Q: What surface does this nanobody cover on its target, a Crp/Fnr family transcriptional regulator?

Target: MEKATCFPSHEMNNTHVFSEQSLKILDSVMSVTSYKKGANIFWEGDSADKLFFIVQGHVKLFKSAYDGRDLVLHYFMDGDLFGSISSLGSAEHAFTATAVSDCSIGVIAEKDLEPLLISNSSLSFEFMKWNGMMGQFTQIKLRDLIFYGKTGALASTLLRMIHGFSRTEPDGIHFTISLTNTDLAQLIGSTRETVNRMLQAWKKDGAIDYYHGSIVIKDLDYIKAICHCEDKCPLPICRL

Starting nanobody: EVQLVESGGGLVQAGGSLRLSCVASGITIGRKLIAWYRQPPGNERDWVATIYSVLKFYADSVKGRFTVSRDNAKNTLYLQMNSLEPEDTATYYCWDNRRDIWGQGTLVTVSS

Predicted complex (target, then binder):
């Protein structure tokens, strides 16, 4: 139980870098739209001309390989901003964004945002911080996928879930989102069968258990050791 | 331990008003994103309103009638419900999505 409380049970959303003044400016150009679970918000190859603020719901950003495997690069939730515009770097979306749940999303068009970026240096500076933070998150995810094999990638993914999507109970750390072994496989670029095998080995070793079909972390230090986590993860960018 | 406790529900005639409270303990509401949901009798929970820092968002069914607010000194969220309709009858909850923590709920009944 004490090990379960070593990590904060909450994650700062990626918009925490914006001041209240800047959030008001973004709100002034935001149009809220609903998306049903499974709907695509944008497709890979679409023009990158909008940013998306999640009012309520969950979104995954993923790419399909030509062989049918999917890689989920980022998972976003309430209070997160995602998307891209040419003023911040990209002309086309490199990934597809899909609603994982029913969502309410504030859409910000580049044509409305760009003049505000030009006229508001504080807002532009905060967007630079936001871009830098998202870049660091991507770099850390790349490191995790490469350095310690699929086993290390799965372990680091579970640690990030602890930061943003968990609660501590007397029997261990429980997650507040429900991700299947297929979902976990996509987060680490692996297969459902490989993830299942790794999780069963960890259950056998007493590091995890299941409660109503969901993973419960029993031995946090065991998970940290697999991905060589020494508590040096730079918060708030240690997220899923 | 984190707890959310709703209060302020009751019986009200159509066109009336109520103010609901959600007192948080074990967390600081601060600039945090917190939501109000409601569960009509025999139905699933529906999103009602969200407050995040200075931002406030509302479901279409309540927009213009409901107002969400917070008092950081009391670590409390409020939902002011005006022009109540029988369709607003539900148990109202505040919710911390990241921790999947619900309050016990407070029943609002709107009679015609």

A: It spans the target's helix around L23 and D27, strands bearing F53 and V55, and loops around H10, D78 and F165. Numbering is sequential along each chain, without an antibody scheme. All structures and outcomes here are computed, not measured.

Q: The first variant is L33→N + S53→M + R98→N. CDR1's L33 rests on target D78, CDR2's S53 grazes the helix, and CDR3's R98 lies against target H10, E11 and M77. What happens?

A: Predicted affinity falls. M53 reaches target L23, but both asparagines only brush the surface, and hydrogen bonds to target F18 and N13 disappear. These losses may outweigh the gain.

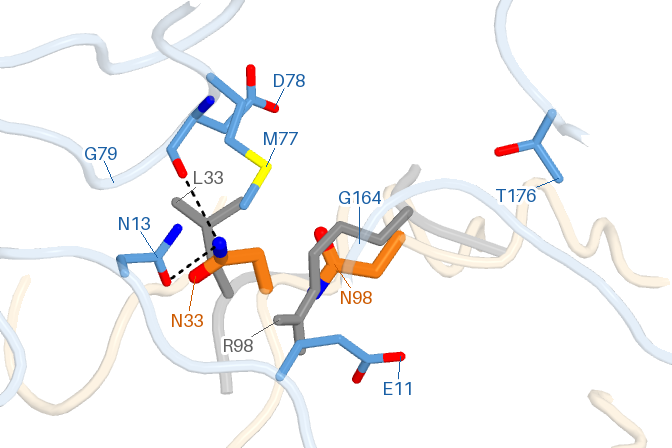
R98→N and L33→N near target E11, M77 and D78, with old side chains gray, new ones orange and target residues blue. Here and below, any dashes link polar atoms that lie close in one sampled model; the text counts only contacts that most of the models share.

Q: And L33→N + T50→I + F57→N? In CDR2, T50 skims target V55, while F57 covers target M30, V32, F53 and V55.

A: Predicted affinity falls sharply, and the model cannot place the binder reliably. Stripping a ring from that hydrophobic patch is a plausible cause, though the edits are not separated.

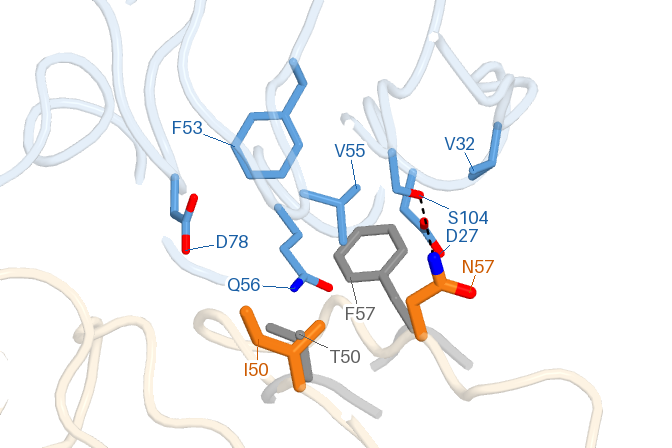
F57→N and T50→I with target V32, F53 and V55.

Q: What about S53→V, where the serine hardly reaches target E20 and L23?

A: Predicted affinity holds level. Valine settles against both, apparently to no benefit, and the start remains the running best.

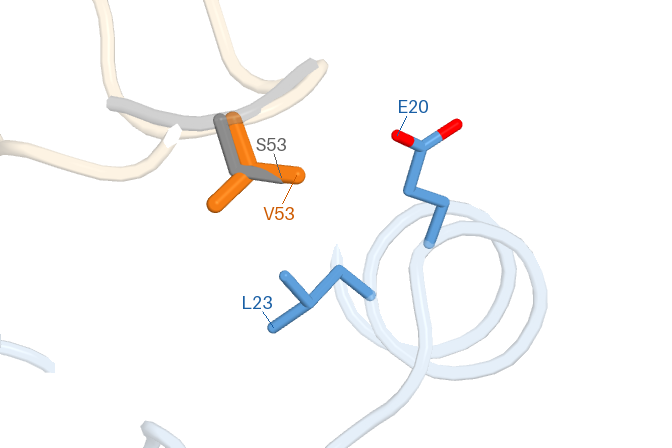
S53→V beside target E20 and L23.

Q: CDR3's R99 hydrogen-bonds to target S9 and H10. What does R99→Y do?

A: Predicted affinity rises, making this the running best. Tyrosine lies against target S9 and hydrogen-bonds to its backbone. Binder K32 also gains a salt bridge with target E11, and binder W95 meets target D78, so the benefit may be partly indirect.

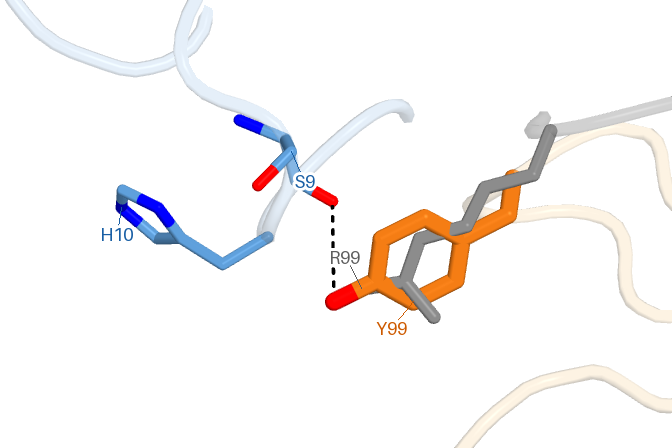
R99→Y near target S9 and H10, with the old binder laid onto the new pose.

Q: With Y99 in place, how does S53→V fare, replacing that same light touch on the helix?

A: This time predicted affinity falls. Valine again meets target E20 and L23, but binder Y52 loses contact with L23. Valine may disturb its neighbour in this setting.

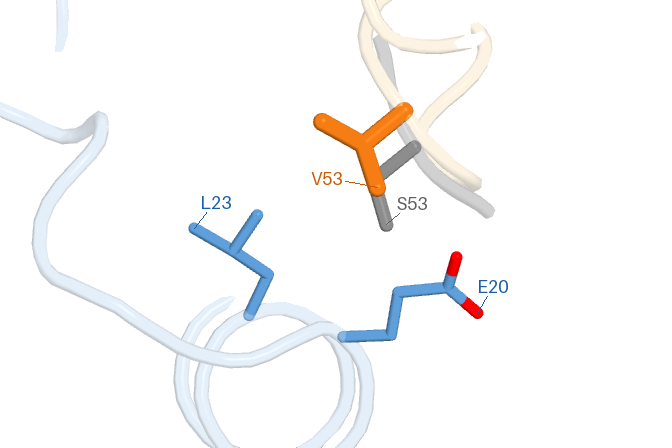
S53→V with target E20 and L23.

Q: What if F57→Y adds a hydroxyl to the ring on the hydrophobic patch?

A: Predicted affinity is about unchanged, and the edit is not kept. Tyrosine hydrogen-bonds to target D27 and retains V32, F53 and V55 but loses M30, perhaps an even trade.

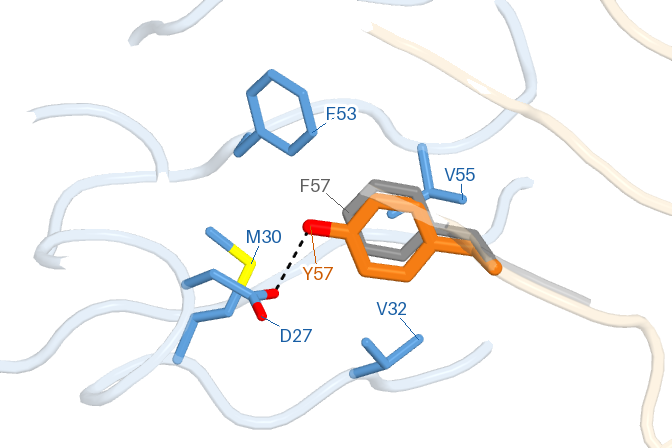
F57→Y among target D27, M30, V32, F53 and V55.

Q: CDR2's L55 leans on target L23 and D27. How about L55→N?

A: There is a fall in predicted affinity. Asparagine still touches D27 and hydrogen-bonds to L23's backbone, which probably fails to repay the lost leucine-to-leucine packing.

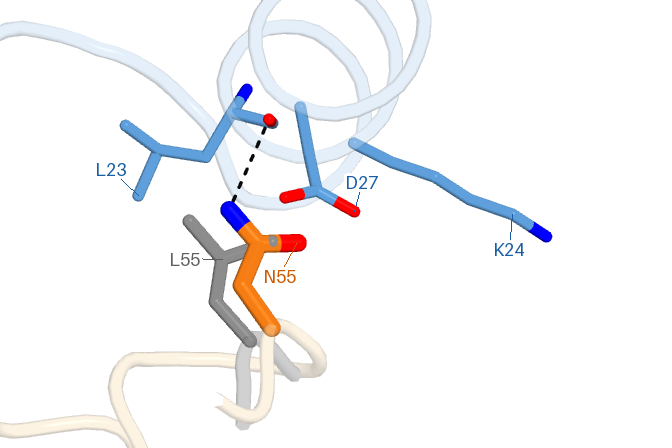
L55→N beside target L23, K24 and D27.

Q: And F57→V, putting a smaller hydrophobic residue on the patch?

A: Predicted affinity falls steeply. Valine keeps target V32 and V55 but misses M30 and F53. Binder T50 and L55 pick up contacts on the patch, yet seemingly cannot replace the ring.

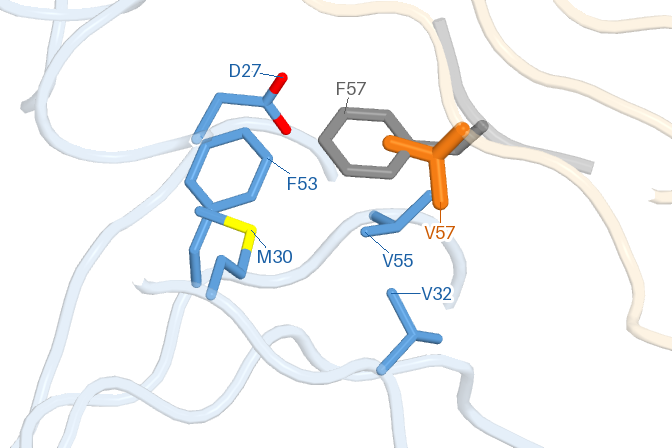
F57→V with target M30, V32, F53 and V55.

Q: CDR3's D100 now hydrogen-bonds to target T176. What follows from D100→S?

A: Predicted affinity hardly moves. Serine only skims target T176 and its surroundings, suggesting that the bond is dispensable.

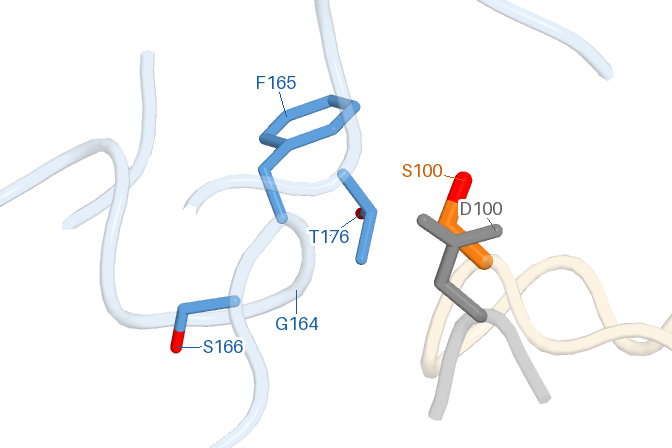
D100→S near target G164, F165 and T176.

Q: Next is F57→Y + N97→R + R98→S. F57 covers the patch, CDR3's N97 hydrogen-bonds to target D78's backbone, and R98 rests on target S9, H10 and M12.

A: Predicted affinity rises, and all three edits enter the running best. R97 keeps the backbone bond, lies along target M12, M77 and D78, and forms a salt bridge with D80, despite the positive R239 nearby. S98 hydrogen-bonds to target H10's backbone, and Y57 to target D27. Since F57→Y alone was neutral, the CDR3 pair probably matters, though neither edit is isolated here.

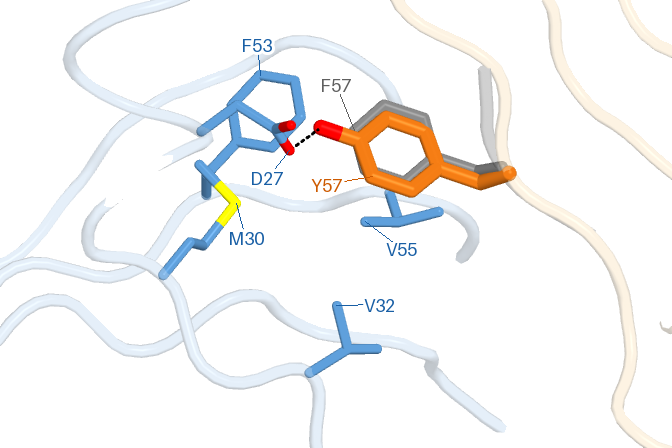
F57→Y among target D27, M30, V32, F53 and V55.

Q: What of L33→F + Y57→L + D100→K? L33 touches target D78, Y57 holds target D27, F53 and V55, and D100 meets target F165 and T176.

A: A large fall in predicted affinity follows. F33 adds target G79, but L57 loses the D27 bond, K100 finds no lasting partner, and binder K32's salt bridge breaks. Losing the ring at 57 may contribute, as it appeared to with valine.

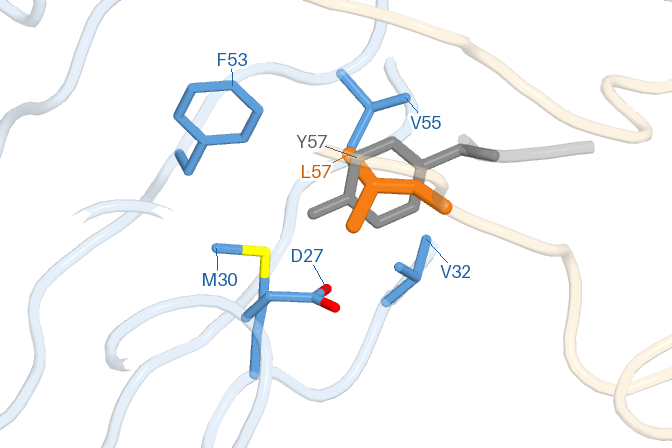
Y57→L with target D27, F53 and V55.

Q: And R97→H + S98→L + D100→H? The old residues bond to target D80, H10 and T176, respectively.

A: Predicted affinity falls a long way. H97 keeps target M77 and D78, L98 touches target M12, and H100 bonds to target T176's backbone. However, the D80 and E11 salt bridges vanish, along with binder W95's packing, suggesting a wider loosening.

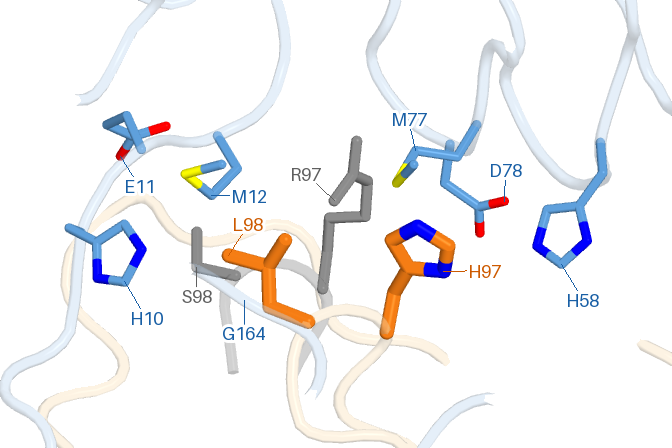
R97→H and S98→L near target H10, M12, M77 and D78.

Q: CDR1's R31 hydrogen-bonds to target F18's backbone and touches target E20. Does R31→Y change anything?

A: Predicted affinity stays much the same, and R31 is retained. Tyrosine merely brushes E20, so the arginine's contacts appear to contribute little.

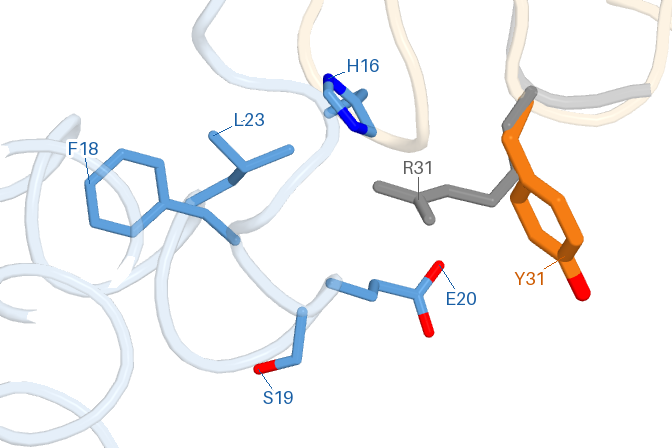
R31→Y near target F18 and E20.

Q: R97→K keeps the charge of the residue lying along target M12, M77 and D78 and pairing with D80. What is the result?

A: Predicted affinity falls. Lysine retains M77 and the bond to D78's backbone, but loses the other packing and the salt bridge. Arginine's longer reach and broad, flat tip probably suit this site better.

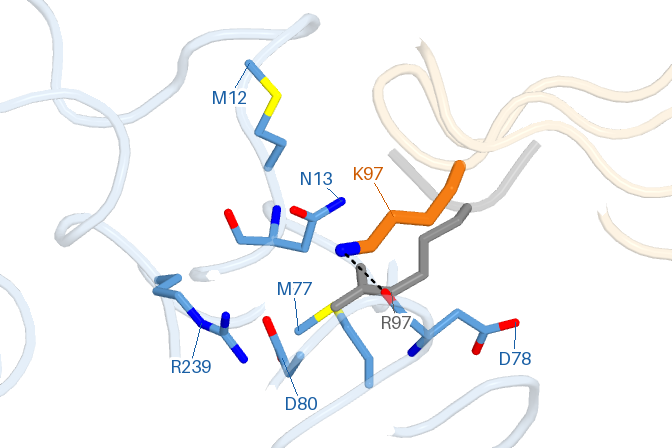
R97→K among target M12, M77, D78, D80 and R239.

Q: What about D100→I, where aspartate touches target F165 and hydrogen-bonds to T176?

A: No real change in predicted affinity appears, so D100 stays. Isoleucine nestles against target M77, F165 and T176, perhaps offsetting the lost bond.

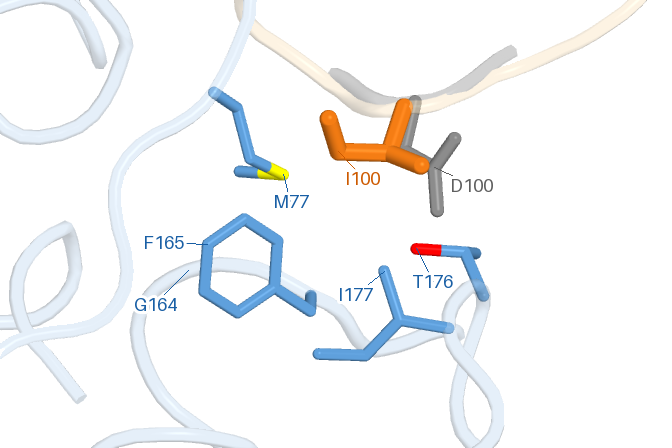
D100→I beside target M77, F165 and T176.

Q: How does K32→F + S53→P + L55→E fare? K32 bonds to target H10's backbone and E11, S53 grazes the helix, and L55 rests on target L23 and D27.

A: Predicted affinity falls heavily, with no trustworthy pose. Phenylalanine cannot form the salt bridge, proline may distort CDR2, and glutamate could repel target D27. Any of these might be responsible.

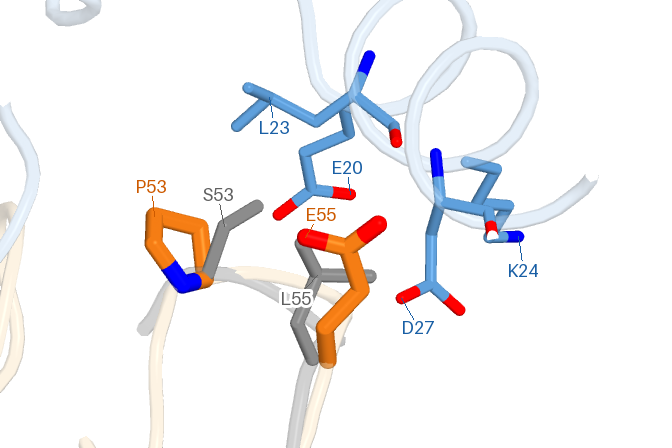
L55→E and S53→P near target E20, L23 and D27, with the variant laid onto the earlier design's pose.

Q: And Y52→W + S53→N + Y99→S? CDR2's Y52 hydrogen-bonds to target N13 and T15 and packs against target L23 and F53. S53 grazes the helix, and Y99 now only skims target S9, H10 and G164.

A: The fall in predicted affinity is large. W52 touches the same residues without the hydrogen bonds, N53 meets target L23, and S99 brushes target G164. Losing Y52's hydroxyl is a likely contributor, though it is not tested alone.

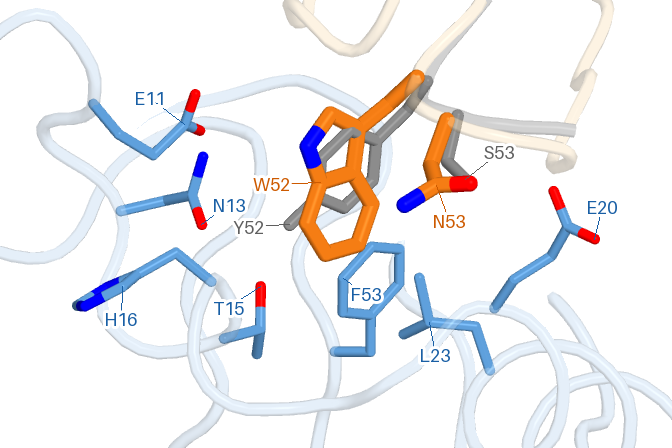
Y52→W and S53→N near target N13, T15, L23 and F53.

Q: Which design is best overall?

A: The one carrying F57→Y + N97→R + R98→S + R99→Y. Its predicted affinity is far above the start's, and its interface is modelled with confidence.

Final nanobody: EVQLVESGGGLVQAGGSLRLSCVASGITIGRKLIAWYRQPPGNERDWVATIYSVLKYYADSVKGRFTVSRDNAKNTLYLQMNSLEPEDTATYYCWDRSYDIWGQGTLVTVSS

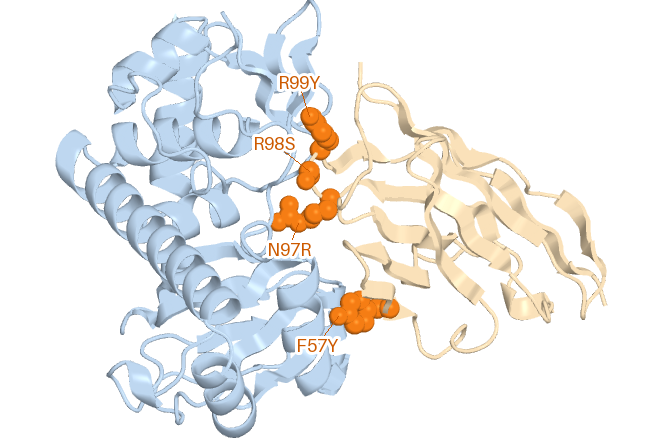
The whole final complex, with the target pale blue, the binder pale orange and side chains that differ from the start as orange spheres.

Q: What does this target want from a binder?

A: The predictions favor an aromatic ring at binder position 57 over target F53 and V55, leucine at 55 against target L23, and arginine at 97 reaching target D80. Tyrosine beats arginine at 99, although its final contacts are light. With less direct evidence, they favor Y52 bonding to target N13 and T15, K32 pairing with target E11, and S98 bonding to target H10's backbone.

Binder position 31 tolerates tyrosine, and 100 accepts serine or isoleucine. The predictions argue against shrinking 57, making 55 polar or swapping R97 for lysine, and show no gain from enlarging S53.